# Mutations in a minibinder designed against catechol-2,3-dioxygenase

The target is a protein from Acetobacteraceae annotated as catechol-2,3-dioxygenase, an enzyme that cleaves aromatic rings. The site consists mainly of loops and strands in the C-terminal part of the sequence shown, and a 69-residue helical minibinder meets it through its second and third helices.

Target sequence: MSEPPPHLDAIVIPCRDMARQRGFYERILDRAPEETRAGWVRFDLGHVSLALRARGDALFPREGDPGVMLAFRLDTAEELDRWHRRLLMAKVAVLDPPTDLPSGDRALHAADPEGNVLCLFTAR

Starting binder: SEVGRLLREAQQFARDNAGDPPLARREALVKYRQAAQYFIRRGVAGEESRRAFRRIARLIAEVMWLINN

Here is the predicted structure of the unmutated complex.
């Protein structure tokens, strides 16, 4: 019998400033981390975790560029509009308002303090 | 290119308003957001365009931090 395929356990975001990144994600995810230790913070999102890892080693040097986009699916356009207002009130770096993308999805994009992009969208 | 034009306008506005940094920052945000939205509307294809978009997103985040701190 073959082994079951591995489950995706975590997506890891390398971070230059852990305190700023943690505060942002606590606010966006509306929850405290499930795990916190030196250079590591993990949020439980259900089927997958989102983890923040301190930069400063050979795998993730401090001068690395951001390269992650997180896509969060929302159920309705009304929910997307509510999130847009919430992000603006929280002074988050919103890149665009909810707009129709070439894919047919309706989405907005925001950036975390280090320039990683968050896409909040609703599919048609 | 429209992105190049927007970035040049932000630079020129910053030079014209060097004595008012909060104003220069707010105008830079407007231009950077317009540039980001250009990529979003057209779809970001190719490594050069994706790199440009990510750097613009980082610039927006940095300016927002300066405004809020």
């Amino acid at each position: 019998m073959s082994e079951p395929p591995p489950h995706l356990d975590a997506i890891v975001i390398p971070c230059r400033d852990m305190a700023r990144q943690r505060g942002f994600y606590e606010r966006i995810l509306d929850r405290a981390p499930e795990e916190t230790r030196a250079g590591w913070v993990r949020f439980d999102l259900g089927h997958v975790s989102l983890a923040l890892r301190a930069r400063g080693d050979a795998l993730f040097p401090r001068e690395g560029d951001p390269g992650v986009m997180l896509a969060f699916r929302l159920d309705t356009a009304e929910e997307l509009d509510r999130w847009h207002r919430r992000l603006l009130m929280a002074k988050v770096a919103v890149l665009d308002p909810p707009t129709d993308l070439p894919s047919g999805d309706r989405a907005l994009h925001a950036a975390d303090p280090e320039g990683n992009v968050l896409c909040l969208f609703t599919a048609r | 290119s429209e992105v190049g034009r927007l970035l040049r306008e932000a630079q020129q506005f910053a030079r014209d308003n060097a004595g008012d940094p909060p104003l220069a920052r707010r105008e830079a945000l407007v231009k950077y957001r317009q540039a980001a939205q250009y990529f979003i509307r057209r779809g970001v294809a190719g490594e050069e365009s994706r790199r440009a978009f990510r750097r613009i997103a980082r610039l927006i985040a940095e300016v927002m931090w300066l405004i809020n701190n």

All structures and outcomes here are computed predictions, and no binding was measured. Each round compares one binder mutation with the reference, the best design up to that point. Residues belong to the binder unless identified as the target's.

## Round 1: W65Y

W65Y is predicted to be neutral, and the starting design remains the reference. Tryptophan on helix 3 lies against target R20, and tyrosine keeps this contact, while R58 gains one with target P66. In this background, either aromatic ring appears able to accommodate the arginine.

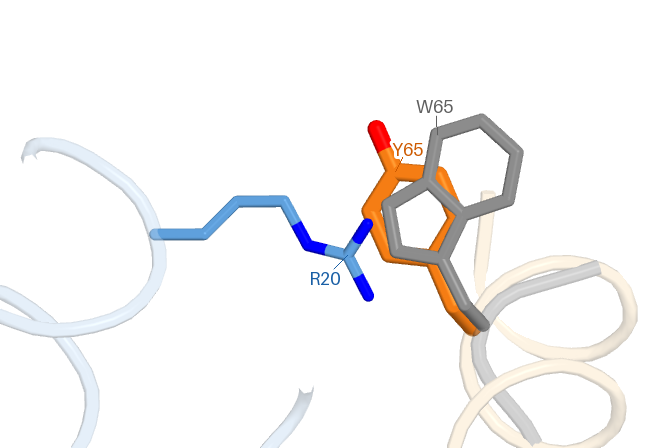
W65Y beside target R20, with the old side chain in gray, the new one in orange and target residues in blue. Only one of the repeated predictions is pictured each time, with dashes for its possible hydrogen bonds; the text goes by what most predictions agree on, which may be fewer bonds.

## Round 2: I40Q

The calculation strongly disfavors I40Q. Isoleucine on helix 2 rests against target D96 and H109, whereas the glutamine variant has no reliably predicted placement. Although both neighbors are polar, the position may need a compact hydrophobic side chain to cover their surfaces.

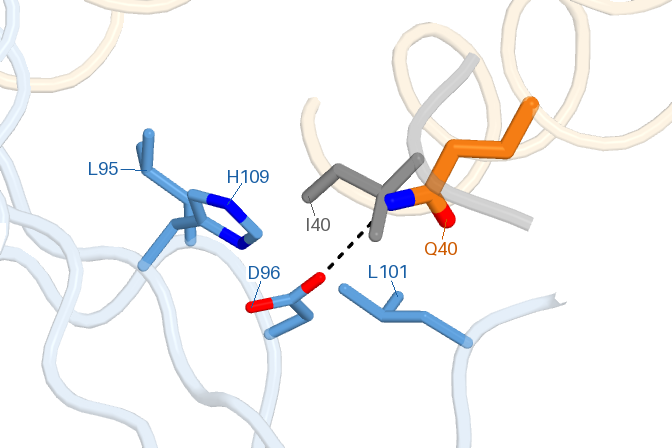
I40Q with target L95, D96, L101 and H109.

## Round 3: Q37R

Q37R is expected to hurt. Glutamine on helix 2 hydrogen-bonds to the backbone of target L95 and touches target D96. Arginine might seem a good partner for that aspartate, but the complex becomes uncertain, perhaps because the longer side chain cannot reproduce the backbone bond.

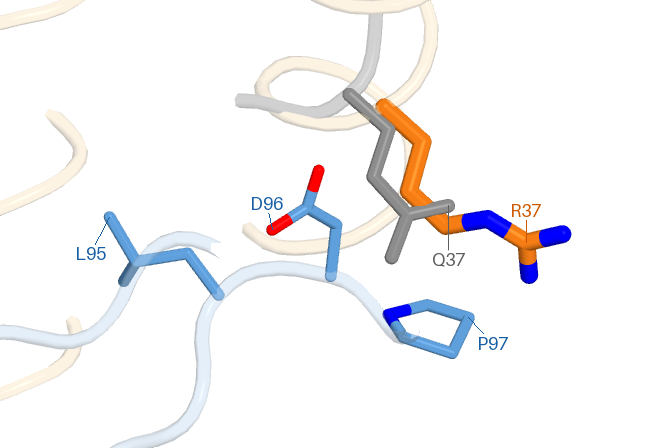
Q37R with target L95, D96 and P97.

## Round 4: M64K

M64K is predicted to be beneficial and enters the reference. Methionine on helix 3 contacts target K91 and A93; lysine retains both and also reaches target V92. Its hydrocarbon stem can plausibly replace methionine along this loop while its charged tip stays solvated.

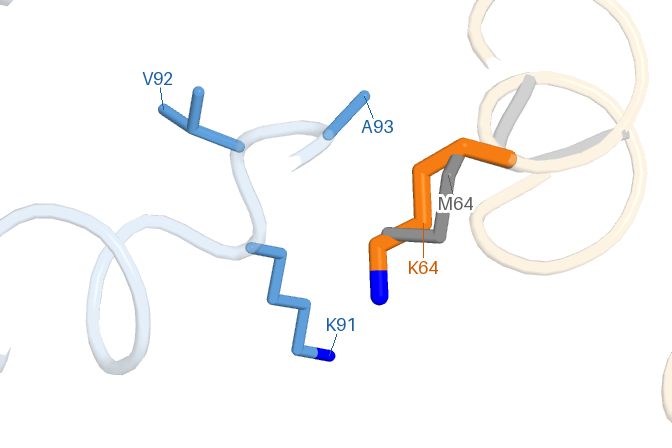
M64K with target K91, V92 and A93.

## Round 5: A36K

A36K is expected to hurt considerably. Alanine on helix 2 has no persistent target contact in this reference, yet lysine leaves the binder's placement unresolved. The position is close to target L95 and D96, where a long charged side chain may not fit.

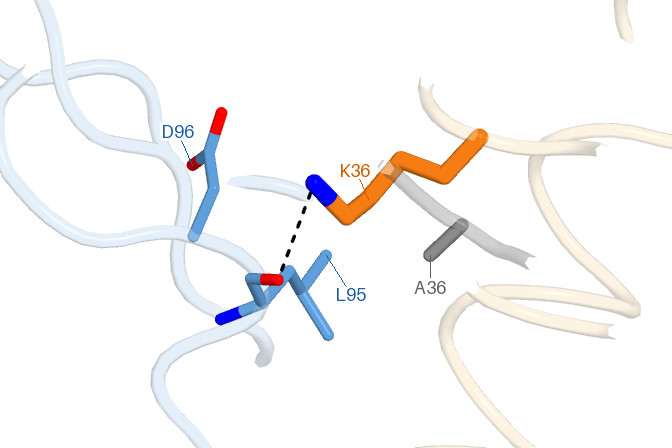
A36K with target L95 and D96.

## Round 6: F53W

The prediction for F53W is strongly deleterious. Phenylalanine on helix 3 sits against a hydrophobic patch formed by target L95 and V117. No dependable arrangement emerges with tryptophan, which suggests that the larger ring exceeds the available space.

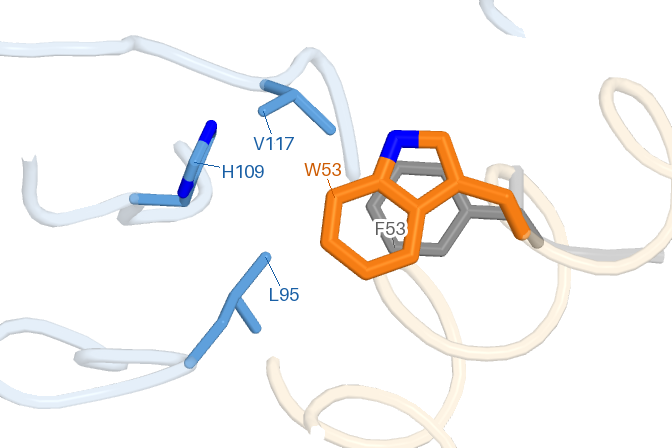
F53W with target L95, H109 and V117.

## Round 7: N69D

N69D is heavily disfavored by the calculation. The C-terminal asparagine makes no lasting contact with the target, but adding a negative charge here leaves the complex poorly defined. The contacts do not explain this result.

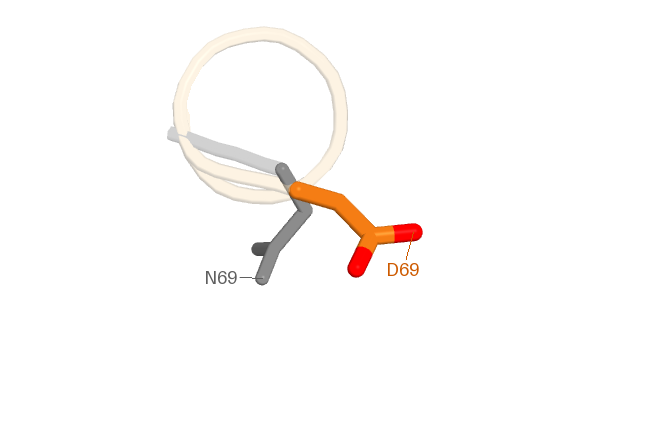
N69D, with no target residue near enough to be drawn.

## Round 8: A57S

A57S is predicted to be strongly deleterious. Alanine on helix 3 grazes target L95, A111, G115 and V117, and the serine variant cannot be placed with confidence. A hydroxyl in this largely nonpolar setting may lose its water without finding a hydrogen-bond partner.

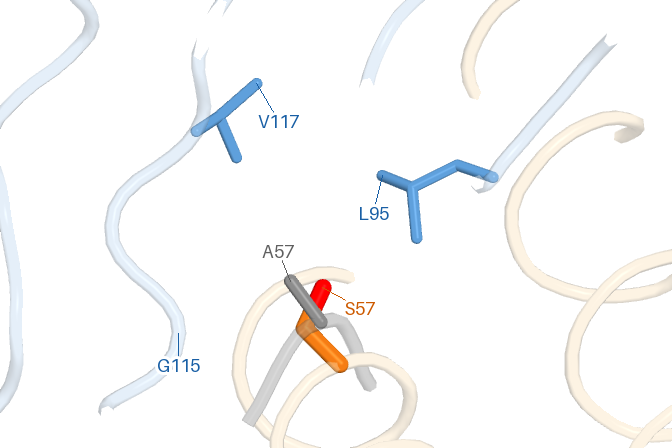
A57S laid onto the earlier design's pose, with target L95, G115 and V117.

## Round 9: A57I

A large penalty is predicted for A57I. Isoleucine is chemically suited to the nonpolar surface that alanine skims, but it too yields an uncertain complex, probably through crowding. Together with the serine result, this suggests that position 57 needs to be both small and nonpolar.

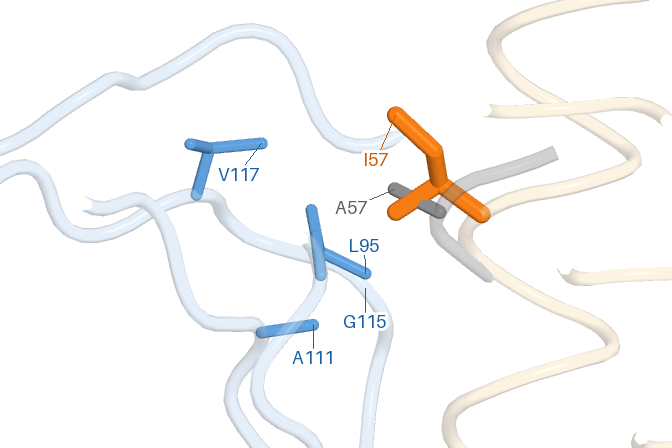
A57I with target L95, A111, G115 and V117.

## Round 10: G46D

G46D is expected to make little difference and is not carried forward. Neither glycine nor aspartate at this loop position engages the target consistently, which fits a tolerant spot outside the interface.

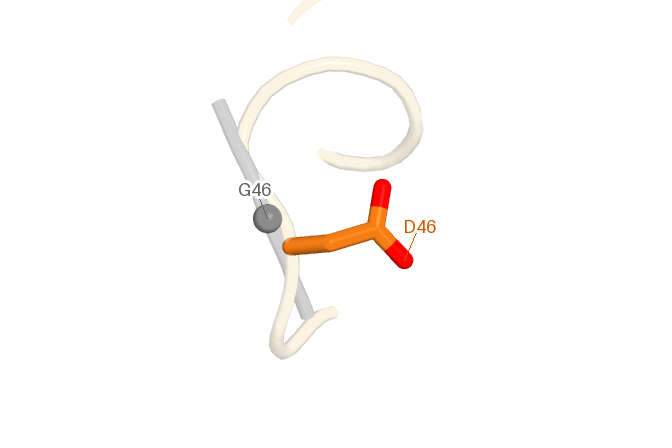
G46D, with no target residue within drawing range.

## Round 11: R41E

The calculation weighs heavily against R41E. Arginine on helix 2 only brushes target P102, yet the glutamate variant has no trustworthy pose. So light a contact hardly accounts for the effect; the charge reversal may instead be unfavorable near a site containing acidic residues such as target D96.

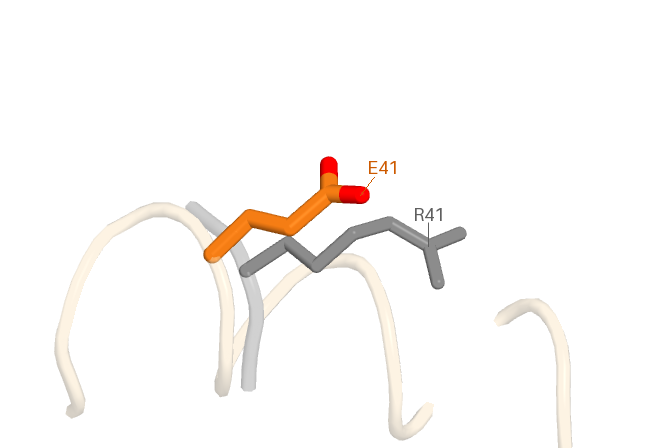
R41E, with no target residue close enough to appear.

## Round 12: I60L

I60L is predicted to be deleterious. Isoleucine on helix 3 leans on target L95, and leucine keeps that contact while adding target A93. The extra contact brings no net benefit, so the branching of isoleucine may fit better here.

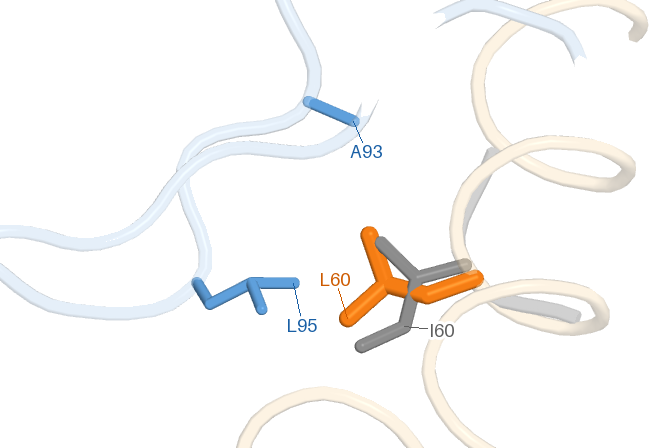
I60L with target A93 and L95.

## Round 13: F39L

F39L is favored by the calculation and joins M64K in the reference. Neither side chain at this helix 2 position makes sustained contact with the target. The gain is presumably indirect, perhaps arising from how the binder's helices fit together.

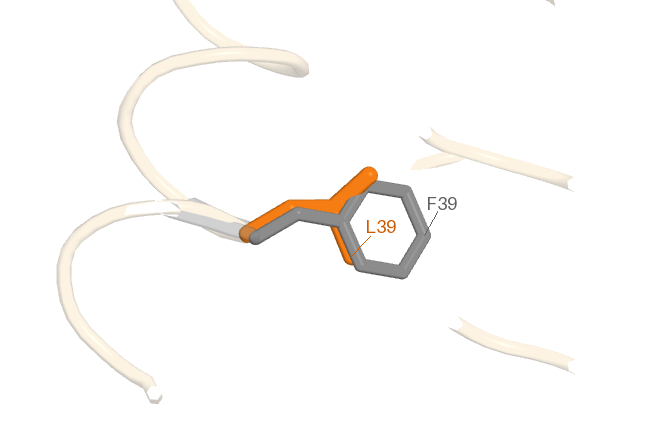
F39L, with no target residue near enough to be shown.

## Round 14: A36K

In the updated reference, A36K is predicted to be highly deleterious. Alanine now rests directly against target L95, and lysine again prevents a reliable placement. The same result in both backgrounds supports the inference that there is little room for a long charged side chain.

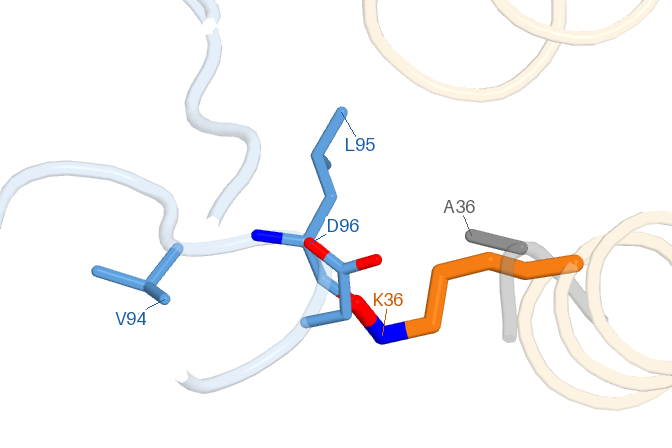
A36K with target V94, L95 and D96.

## Round 15: N68Q

N68Q is expected to hurt substantially. Near the end of helix 3, asparagine lies against target K91 and hydrogen-bonds to its backbone. Glutamine offers the same amide on a longer stem, but the binder's position becomes doubtful, suggesting that this interaction depends on reach.

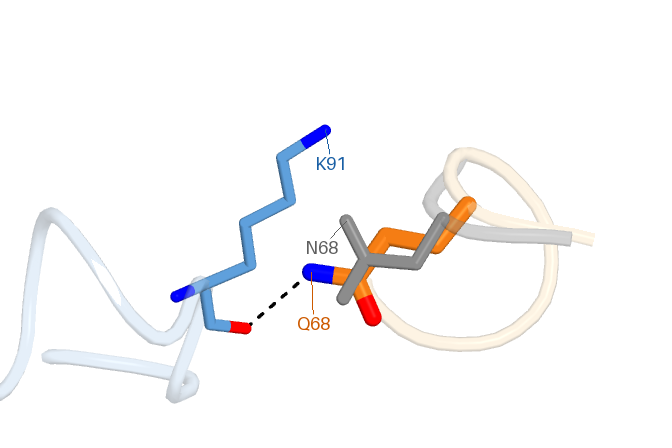
N68Q with target K91.

## Round 16: L66D

L66D is expected to help and is retained alongside M64K and F39L. This helix 3 position has no stable target contact with either leucine or aspartate, so the contacts leave the gain unexplained. One possibility is that a polar side chain better suits a solvent-exposed position.

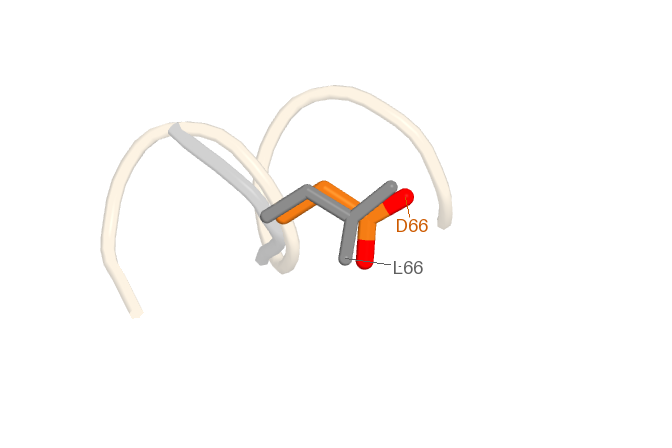
L66D, with no target residue close enough to be drawn.

## Round 17: W65Y

Against the current reference, W65Y is disfavored and is not kept. Tryptophan contacts target R20, whereas tyrosine now lies among target F24, V92, A93, D112 and P113 and hydrogen-bonds to the backbones of target A93 and A111. I67 takes up the contact with target R20, and N68 loses both its packing and its hydrogen bond with target K91.

The end of helix 3 appears to shift, with the new contacts failing to compensate for those lost. Since the same mutation is neutral in round 1, its effect seems to depend on the rest of the binder.

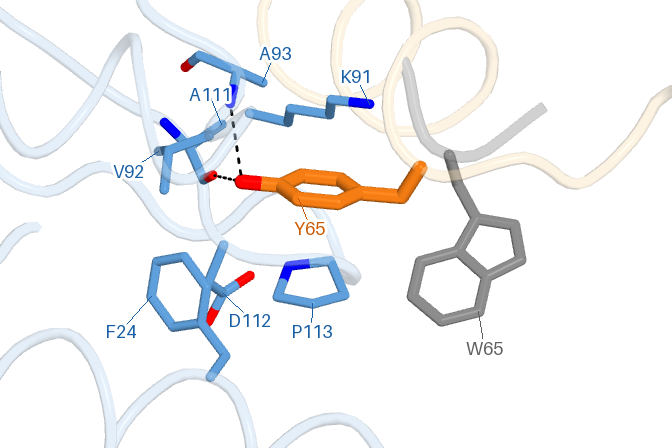
W65Y with target F24, K91, V92, A93, A111, D112 and P113.

## Final design

The best design carries F39L, M64K and L66D. The calculation favors it by a wide margin over the start and models its interface with confidence.

Final binder: SEVGRLLREAQQFARDNAGDPPLARREALVKYRQAAQYLIRRGVAGEESRRAFRRIARLIAEVKWDINN

Relative to the start, A36 rests on target L95, K64 reaches target V92, and N68 hydrogen-bonds to the backbone of target K91. R58 contacts target P66 and forms a salt bridge with target D65, although it remains near the like-charged target R16. The hydrogen bond from R54 to the backbone of target P66 is no longer seen.

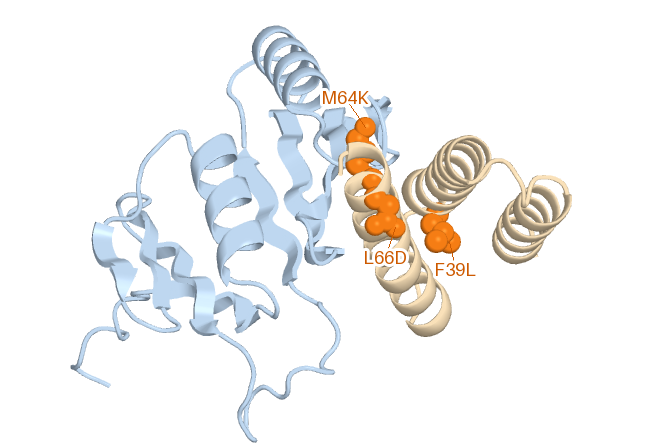
The final complex, with the target in pale blue, the binder in pale orange and side chains that differ from the start as orange spheres.

## What the predictions favor for this target

The predictions favor a closely fitted nonpolar surface around target L95: alanine at 36 and 57, phenylalanine at 53 and isoleucine at 60. Next to it, hydrophobic I40 covers target D96 and H109, and A61 meets target P113.

Hydrogen bonds to the target backbone run from R33 to V94, from Q37 to L95 and from N68 to K91. Longer replacements at 37 and 68 are disfavored, while R33 is untested. Lysine is preferred to methionine at 64, along target K91 to A93, and tryptophan at 65 is the safer aromatic partner for target R20. Away from direct contact, the calculation prefers leucine at 39 and aspartate at 66.

The changes to avoid are added bulk at 36, 53 or 57, polar groups at 40 or 57, and negative charge at 41 or 69. Additional contacts alone, as with leucine at 60 or tyrosine at 65, do not ensure a better predicted design.